Q: A tryptophan, clustered with others of its kind, marks this site on an SRPBCC family protein from Saccharopolyspora.
The target sequence is: MPFYSTKAETDIACSAMDVYSYITNPANWDDGRPVDDPGWTLVPPGRRPAGTTWHEDRGEDWAILEAEPGRRWIVRSVDGSSSVTITYSISEVDGMTHVFRHMEIEVPEEAAIDEHARAAFACSSSGRELVTQIKHALEGARRVVLPDVPLPASTSQTS
The starting 65-residue minibinder is: HNPEGEPIIQILKAAITEEALRRHEEELRAAGLSEEEVAEGMRRKRRVTEIWRKLIKMLLRGMLI

Here is the predicted structure of the unmutated complex.
């Protein structure tokens, strides 16, 4: 079975649970499709257990293979004889969280790409762009003060 | 950054276009294949094309999953 992979990683100034909760929240997934599995509405985002499955209207079936809050999240899509596995590995040291993302693709032999294209796939920056977007979203949220909107108290700030 | 400009995205997009499919059919006919052989070759090419069209969408969408 032809196999291709690409990896990306970054460090984020937030907790490991913040990263995990962000990544596992379907509202942050950029596909725009609602999940029609009622089980999603009965469990908070980020708490779906391993073994959770859903079907995308495009034809692929997804499964959560591993769900270890704050540490690891693995999902896999299957569409006919091809599959995509995405692994997030998360670790926190001294207030900084390291996020590692590994995307693995298996395709049937007839869909194999040549060695030049395989090398280009491995060097793809799409995963790096994605982990950078996660970093900016989470670090941006930490930098945001509640400027003109008071906490339950007041808006006494003058700027 | 422009993910559309990445080498792998350019290679795959060029391989999955309708022009690439039409060119493939022309190549099969130029090789002297029968109508049945051309139809089978095109069915296989469309199947491979569809696999990579879906995978490219994952690479371009910036999906967390």
């Amino acid at each position: 079975m032809p196999f291709y992979s690409t990896k990306a990683e970054t460090d984020i100034a937030c907790s490991a649970m913040d990263v995990y909760s962000y990544i596992t929240n379907p509202a942050n997934w950029d596909d725009g499709r609602p999940v029609d599995d009622p089980g999603w509405t009965l469990v908070p985002p980020g708490r779906r257990p391993a073994g959770t499955t859903w079907h995308e209207d495009r034809g692929e079936d997804w499964a959560i293979l591993e769900a270890e809050p704050g540490r690891r999240w693995i999902v896999r899509s299957v569409d006919g004889s091809s599959s995509v596995t995405i692994t997030y590995s998360i670790s926190e040291v001294d207030g900084m969280t390291h996020v590692f993302r590994h995307m693995e693709i298996e395709v049937p032999e007839e869909a194999a790409i040549d060695e030049h294209a395989r090398a280009a796939f491995a060097c793809s920056s799409s995963g790096r762009e994605l982990v950078t977007q996660i970093k900016h979203a989470l670090e941006g949220a930490r930098r945001v003060v509640l400027p003109d909107v008071p906490l339950p108290a007041s808006t006494s700030q003058t700027s | 950054h422009n993910p559309e400009g990445e080498p792998i995205i350019q290679i795959l997009k060029a391989a999955i276009t309708e022009e690439a499919l039409r060119r493939h059919e022309e190549e099969l006919r130029a090789a002297g294949l029968s109508e049945e052989e051309v139809a089978e070759g095109m069915r296989r090419k469309r199947r491979v094309t569809e696999i990579w069209r879906k995978l490219i969408k994952m690479l371009l969408r910036g999906m967390l999953i």
How is each candidate judged?

A: Each is compared with the baseline, the best design so far. The complexes are computer models, and every binding outcome is predicted from them rather than measured.

Q: What does I65->V do at the binder's C-terminal tip?

A: Predicted binding stays about the same, so the baseline stands. Isoleucine nestles among target W29, W54, W62, W73 and V75. The smaller valine keeps only W29, while binder L12 gains contact with target I113.

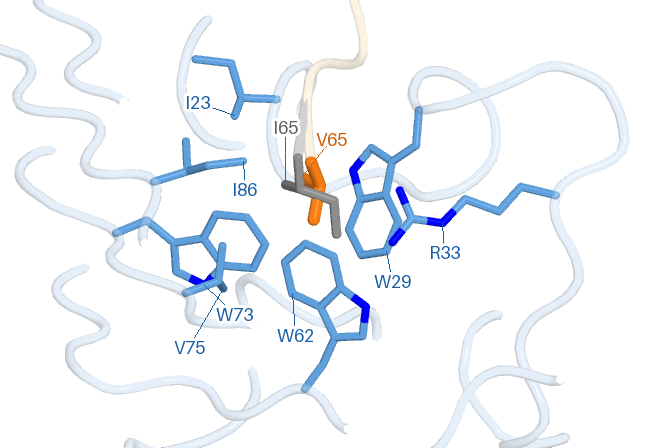
I65->V, with the old side chain gray, the new one orange and target residues blue, including W29, W62 and W73. Throughout, dashed lines are the polar contacts of just the one model drawn; some don't hold up in repeat predictions, and the text doesn't count them.

Q: And I65->L?

A: This candidate is expected to be an equally good binder and is not kept. Leucine reaches the same target residues as isoleucine, suggesting that this aromatic pocket accepts either hydrophobic shape.

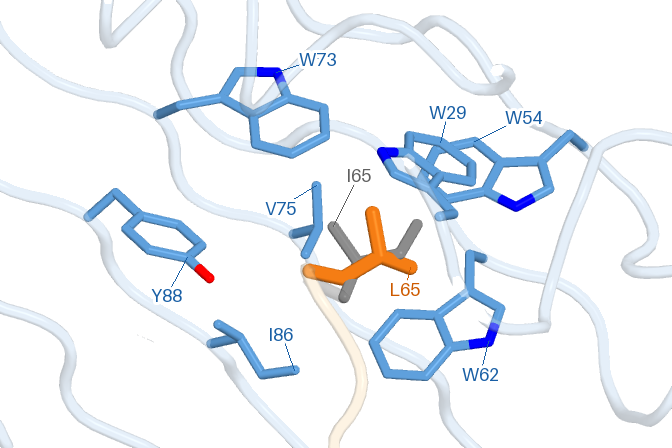
I65->L among target W29, W54, W62, W73 and V75.

Q: What about R61->W, in the binder's third helix?

A: No real change in binding is expected. Arginine sits near the similarly charged target R58, whereas tryptophan rests against target D30. Removing that likely repulsion with a bulky ring brings no net benefit.

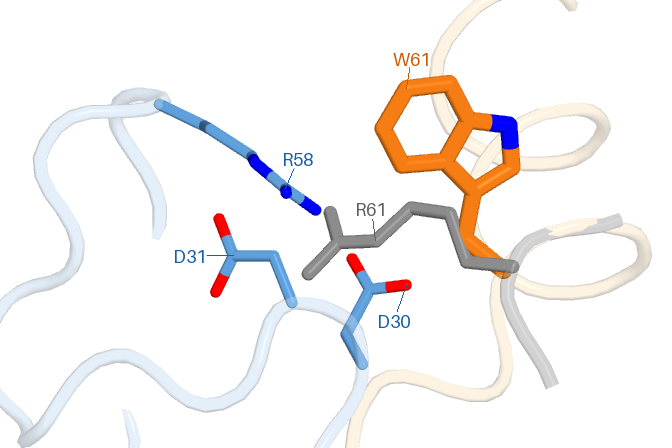
R61->W beside target D30, D31 and R58.

Q: How does K54->R fare in the same helix?

A: It is predicted to bind about as well as the baseline. Both positive side chains form a salt bridge with target D79. Arginine loses lysine's hydrogen bond to the backbone of target R58, apparently at little cost.

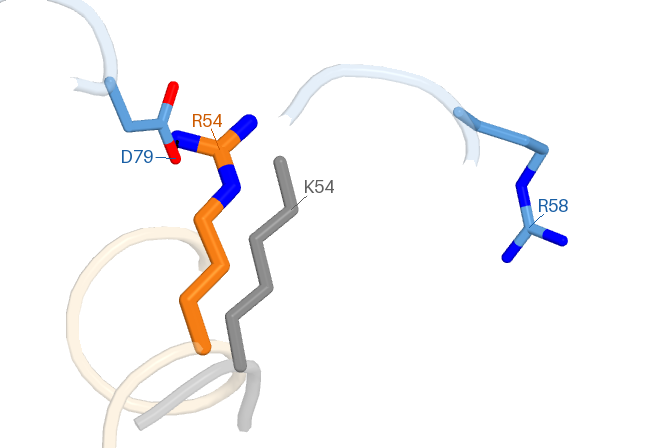
K54->R with target R58 and D79.

Q: What happens with E6->D, in the binder's N-terminal loop?

A: The candidate is expected to be a stronger binder and becomes the baseline. Glutamate hydrogen-bonds to target S124 and S125 and to the backbone of S125 and S126. Aspartate lies against S124 and keeps the bonds to that serine and the S125 backbone, while the backbone of binder N2 gains one to target E129. The shorter acid may seat the loop better.

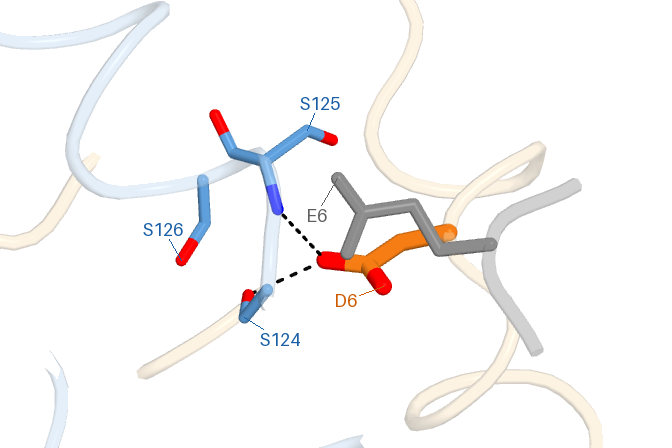
E6->D beside target S124, S125 and S126.

Q: And L55->H, back in the third helix?

A: A weaker binder is expected, so leucine stays. Histidine still touches target I105 and adds a hydrogen bond to target S82, but binder R47 loses its salt bridge with target E110. The new bond may not repay the cost of placing a polar ring against a hydrophobic surface.

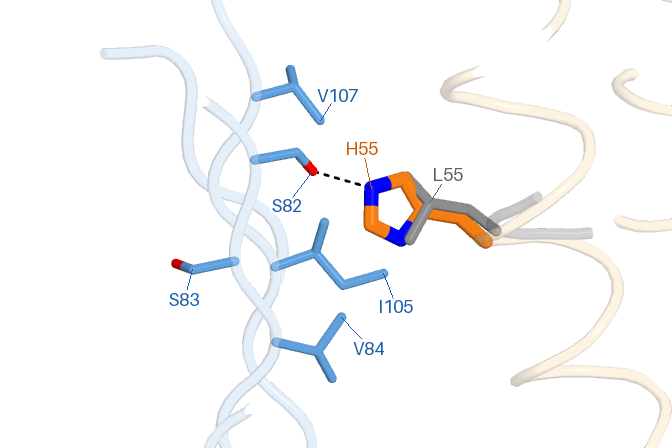
L55->H near target S82, V84, I105 and V107.

Q: What does D6->A do to the loop?

A: It is expected to give a weaker binder. Alanine's side chain cannot hydrogen-bond to target S124 or S125 and finds no lasting contact. Binder N2 and I11 also let go of target E129 and A117, respectively, suggesting that aspartate anchors this region.

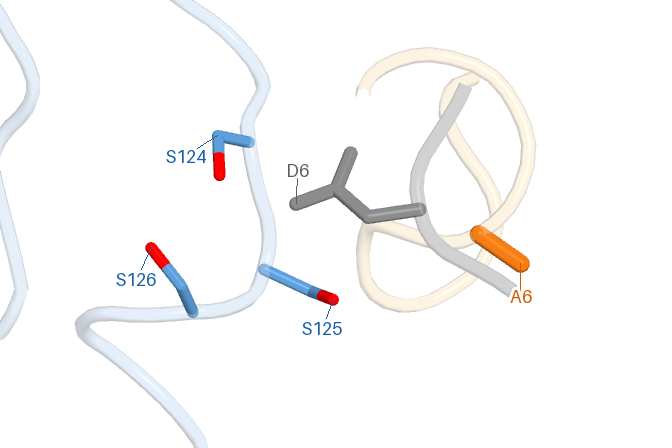
D6->A with target S124, S125 and S126.

Q: How about H1->Q, at the start of that loop?

A: Predicted binding is essentially unchanged, and histidine stays. Its hydrogen bond to target E129 gives way to a glancing contact. Elsewhere, the backbone of binder L59 bonds to target S126, and binder L64 trades target N28, Y88 and L130 for W73. These changes may offset one another.

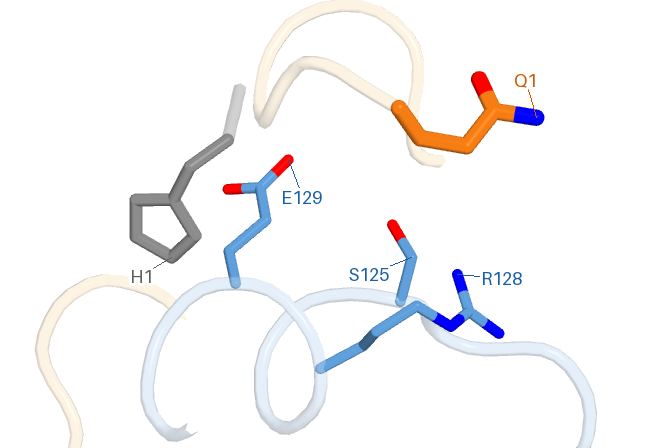
H1->Q near target S125, R128 and E129, with the old binder laid onto the new pose.

Q: What does I65->V do now that the binder carries D6?

A: Again, the candidate is expected to be neither stronger nor weaker. Valine this time touches target W29, W62 and W73 but loses W54 and V75, so the pocket seems to tolerate a looser fit.

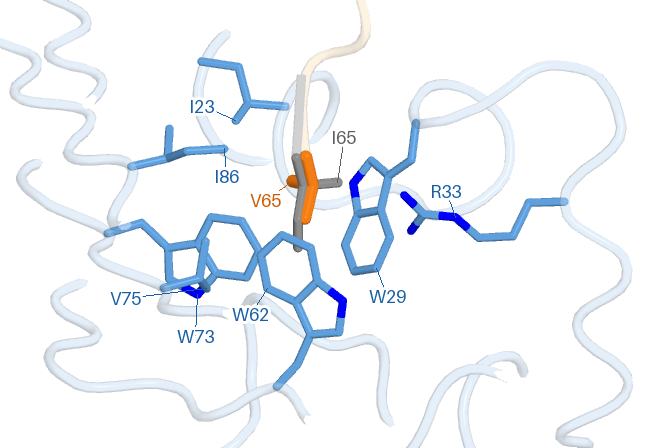
I65->V among target W29, W62, W73 and V75.

Q: And I8->V, in the binder's first helix?

A: This one is expected to be a weaker binder. Isoleucine spans target A117, A120 and F121, while valine no longer reaches A117. The extra carbon probably helps cover this hydrophobic patch.

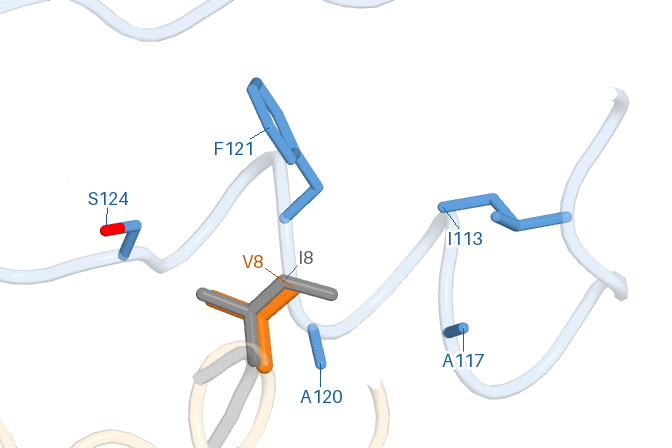
I8->V facing target A117, A120 and F121.

Q: What comes of V48->T, in the third helix?

A: Weaker binding is predicted. Threonine meets target E110 and A111 just as valine does, although the distant bond from binder N2 to target E129 disappears. The two side chains are similar in shape, so partly burying a hydroxyl may be the cost.

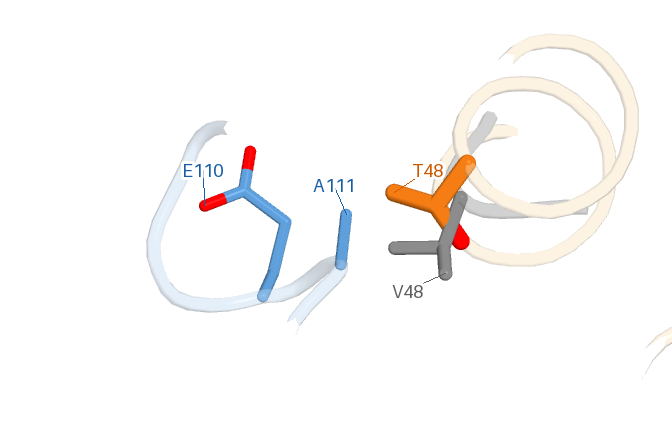
V48->T against target E110 and A111.

Q: What about L12->V, in the first helix?

A: It too is expected to be a weaker binder, leaving the baseline in place. Either side chain only grazes target I113. Binder R47 loses its salt bridge with target E110, but the local contacts do not explain the result.

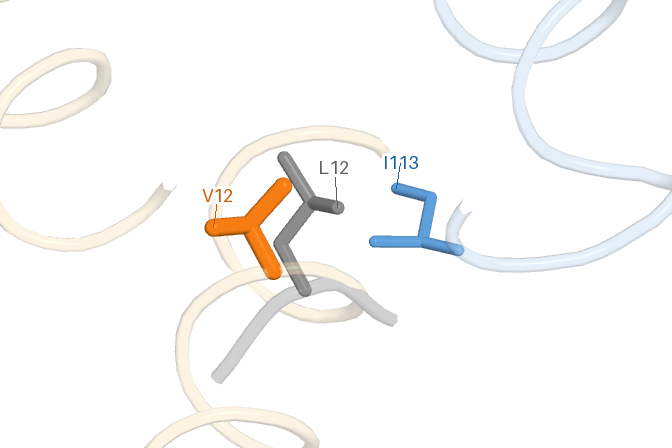
L12->V beside target I113.

Q: How does R61->K fare in the third helix?

A: It is expected to be a much stronger binder and becomes the baseline. In the preceding baseline, arginine forms a salt bridge with target D30 but remains near the positive target R58. Lysine instead pairs with target E56 and lies against W29 and W62, a plausible home for a flexible chain with a charged tip. Since tryptophan here brings no gain, escaping repulsion is unlikely to be the whole reason.

The binder also shifts. Its H1, D6 and I11 gain contacts with target L130, S126 and H116, respectively, while its N2, D6 and I8 lose those with target E129, the S125 backbone and A120.

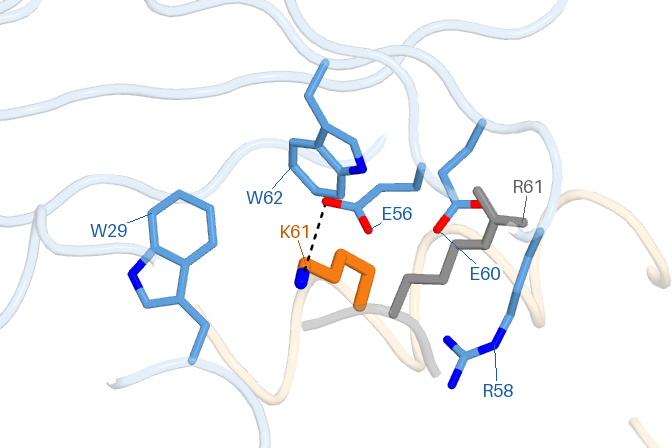
R61->K among target W29, E56, R58 and W62, with the old binder laid onto the new pose.

Q: And the same exchange nearby, R53->K?

A: Expected binding holds level, and arginine stays. Neither residue makes a lasting contact with the target, which fits the lack of effect.

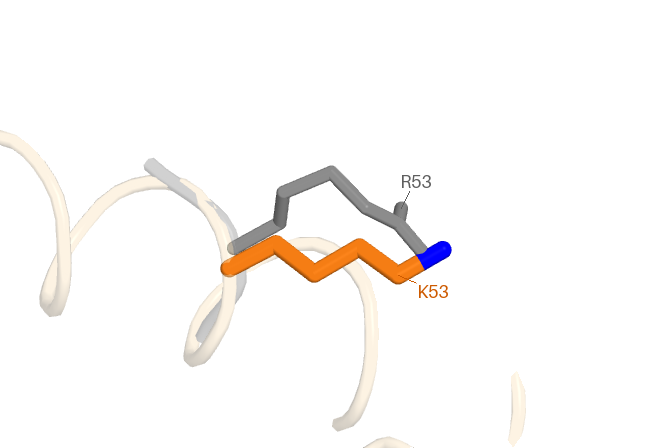
R53->K, with no target residue close enough to draw.

Q: What does P7->K do at the start of the first helix?

A: A far weaker binder is expected. Proline only brushes target A120, and lysine finds no steady partner. The binder repositions, with its H1 leaving target E129 and L130 and its D6 losing the bond to target S124, although its I8 and W52 gain contacts. Proline's rigidity may hold the neighboring loop in place.

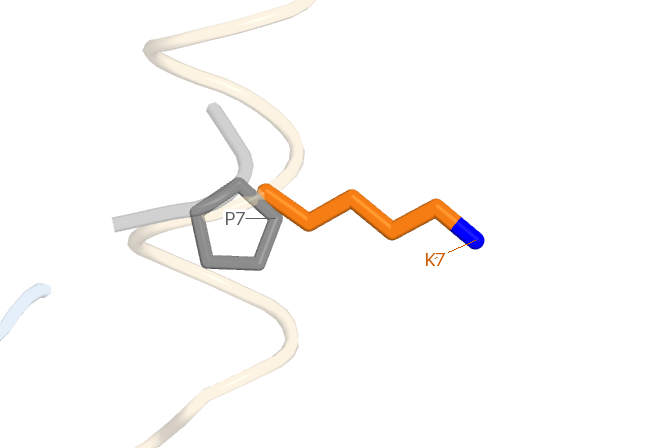
P7->K, with the old binder laid onto the new pose and no target residue close enough to draw.

Q: What about L55->I, in the third helix?

A: This candidate is expected to be a much weaker binder and is dropped. Leucine touches target I105 and V107, whereas isoleucine keeps only I105. The pose changes, and despite some new contacts, binder H1, D6 and I11 lose target L130, S126 and H116, respectively. With histidine also unfavorable, this spot seems to need leucine's shape as well as its hydrophobicity.

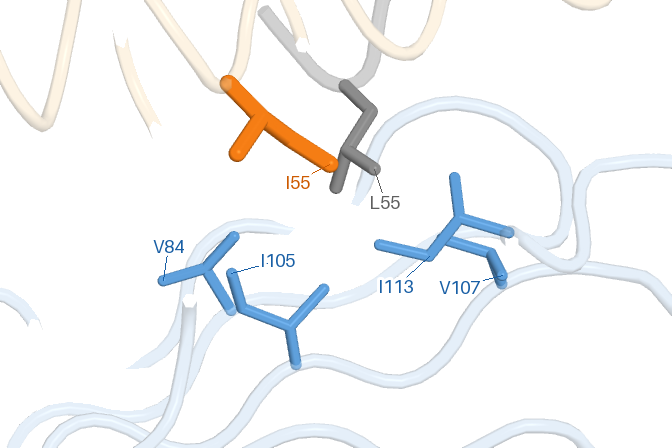
L55->I near target V84, I105, V107 and I113.

Q: Which design comes out best overall?

A: The one carrying E6->D + R61->K, which is expected to be a far stronger binder than the start and has a confidently modeled interface.
Its sequence is: HNPEGDPIIQILKAAITEEALRRHEEELRAAGLSEEEVAEGMRRKRRVTEIWRKLIKMLLKGMLI

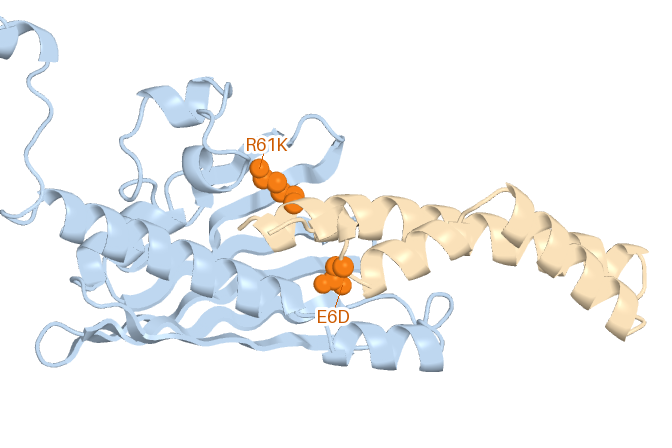
The whole final complex, with the target pale blue, the binder pale orange and the side chains from E6->D + R61->K as orange spheres.

Q: What does this target want from a binder?

A: The predictions favor lysine at binder position 61, beside target E56, W29 and W62, and a short acid at position 6, bonding to target S124 and S126. They also favor well-fitted hydrophobic residues: binder I8 against target A117 and F121, binder V48 against target E110 and A111, and binder L55 against target I105 and V107.

There is more freedom at binder position 65, where isoleucine, leucine or valine suits the tryptophan pocket, and at 54, where lysine or arginine pairs with target D79. The predictions argue against removing the binder's acid at 6, shortening I8 or L12, putting polar groups at 48 or 55, branching close to the backbone at 55, or exchanging P7 for lysine.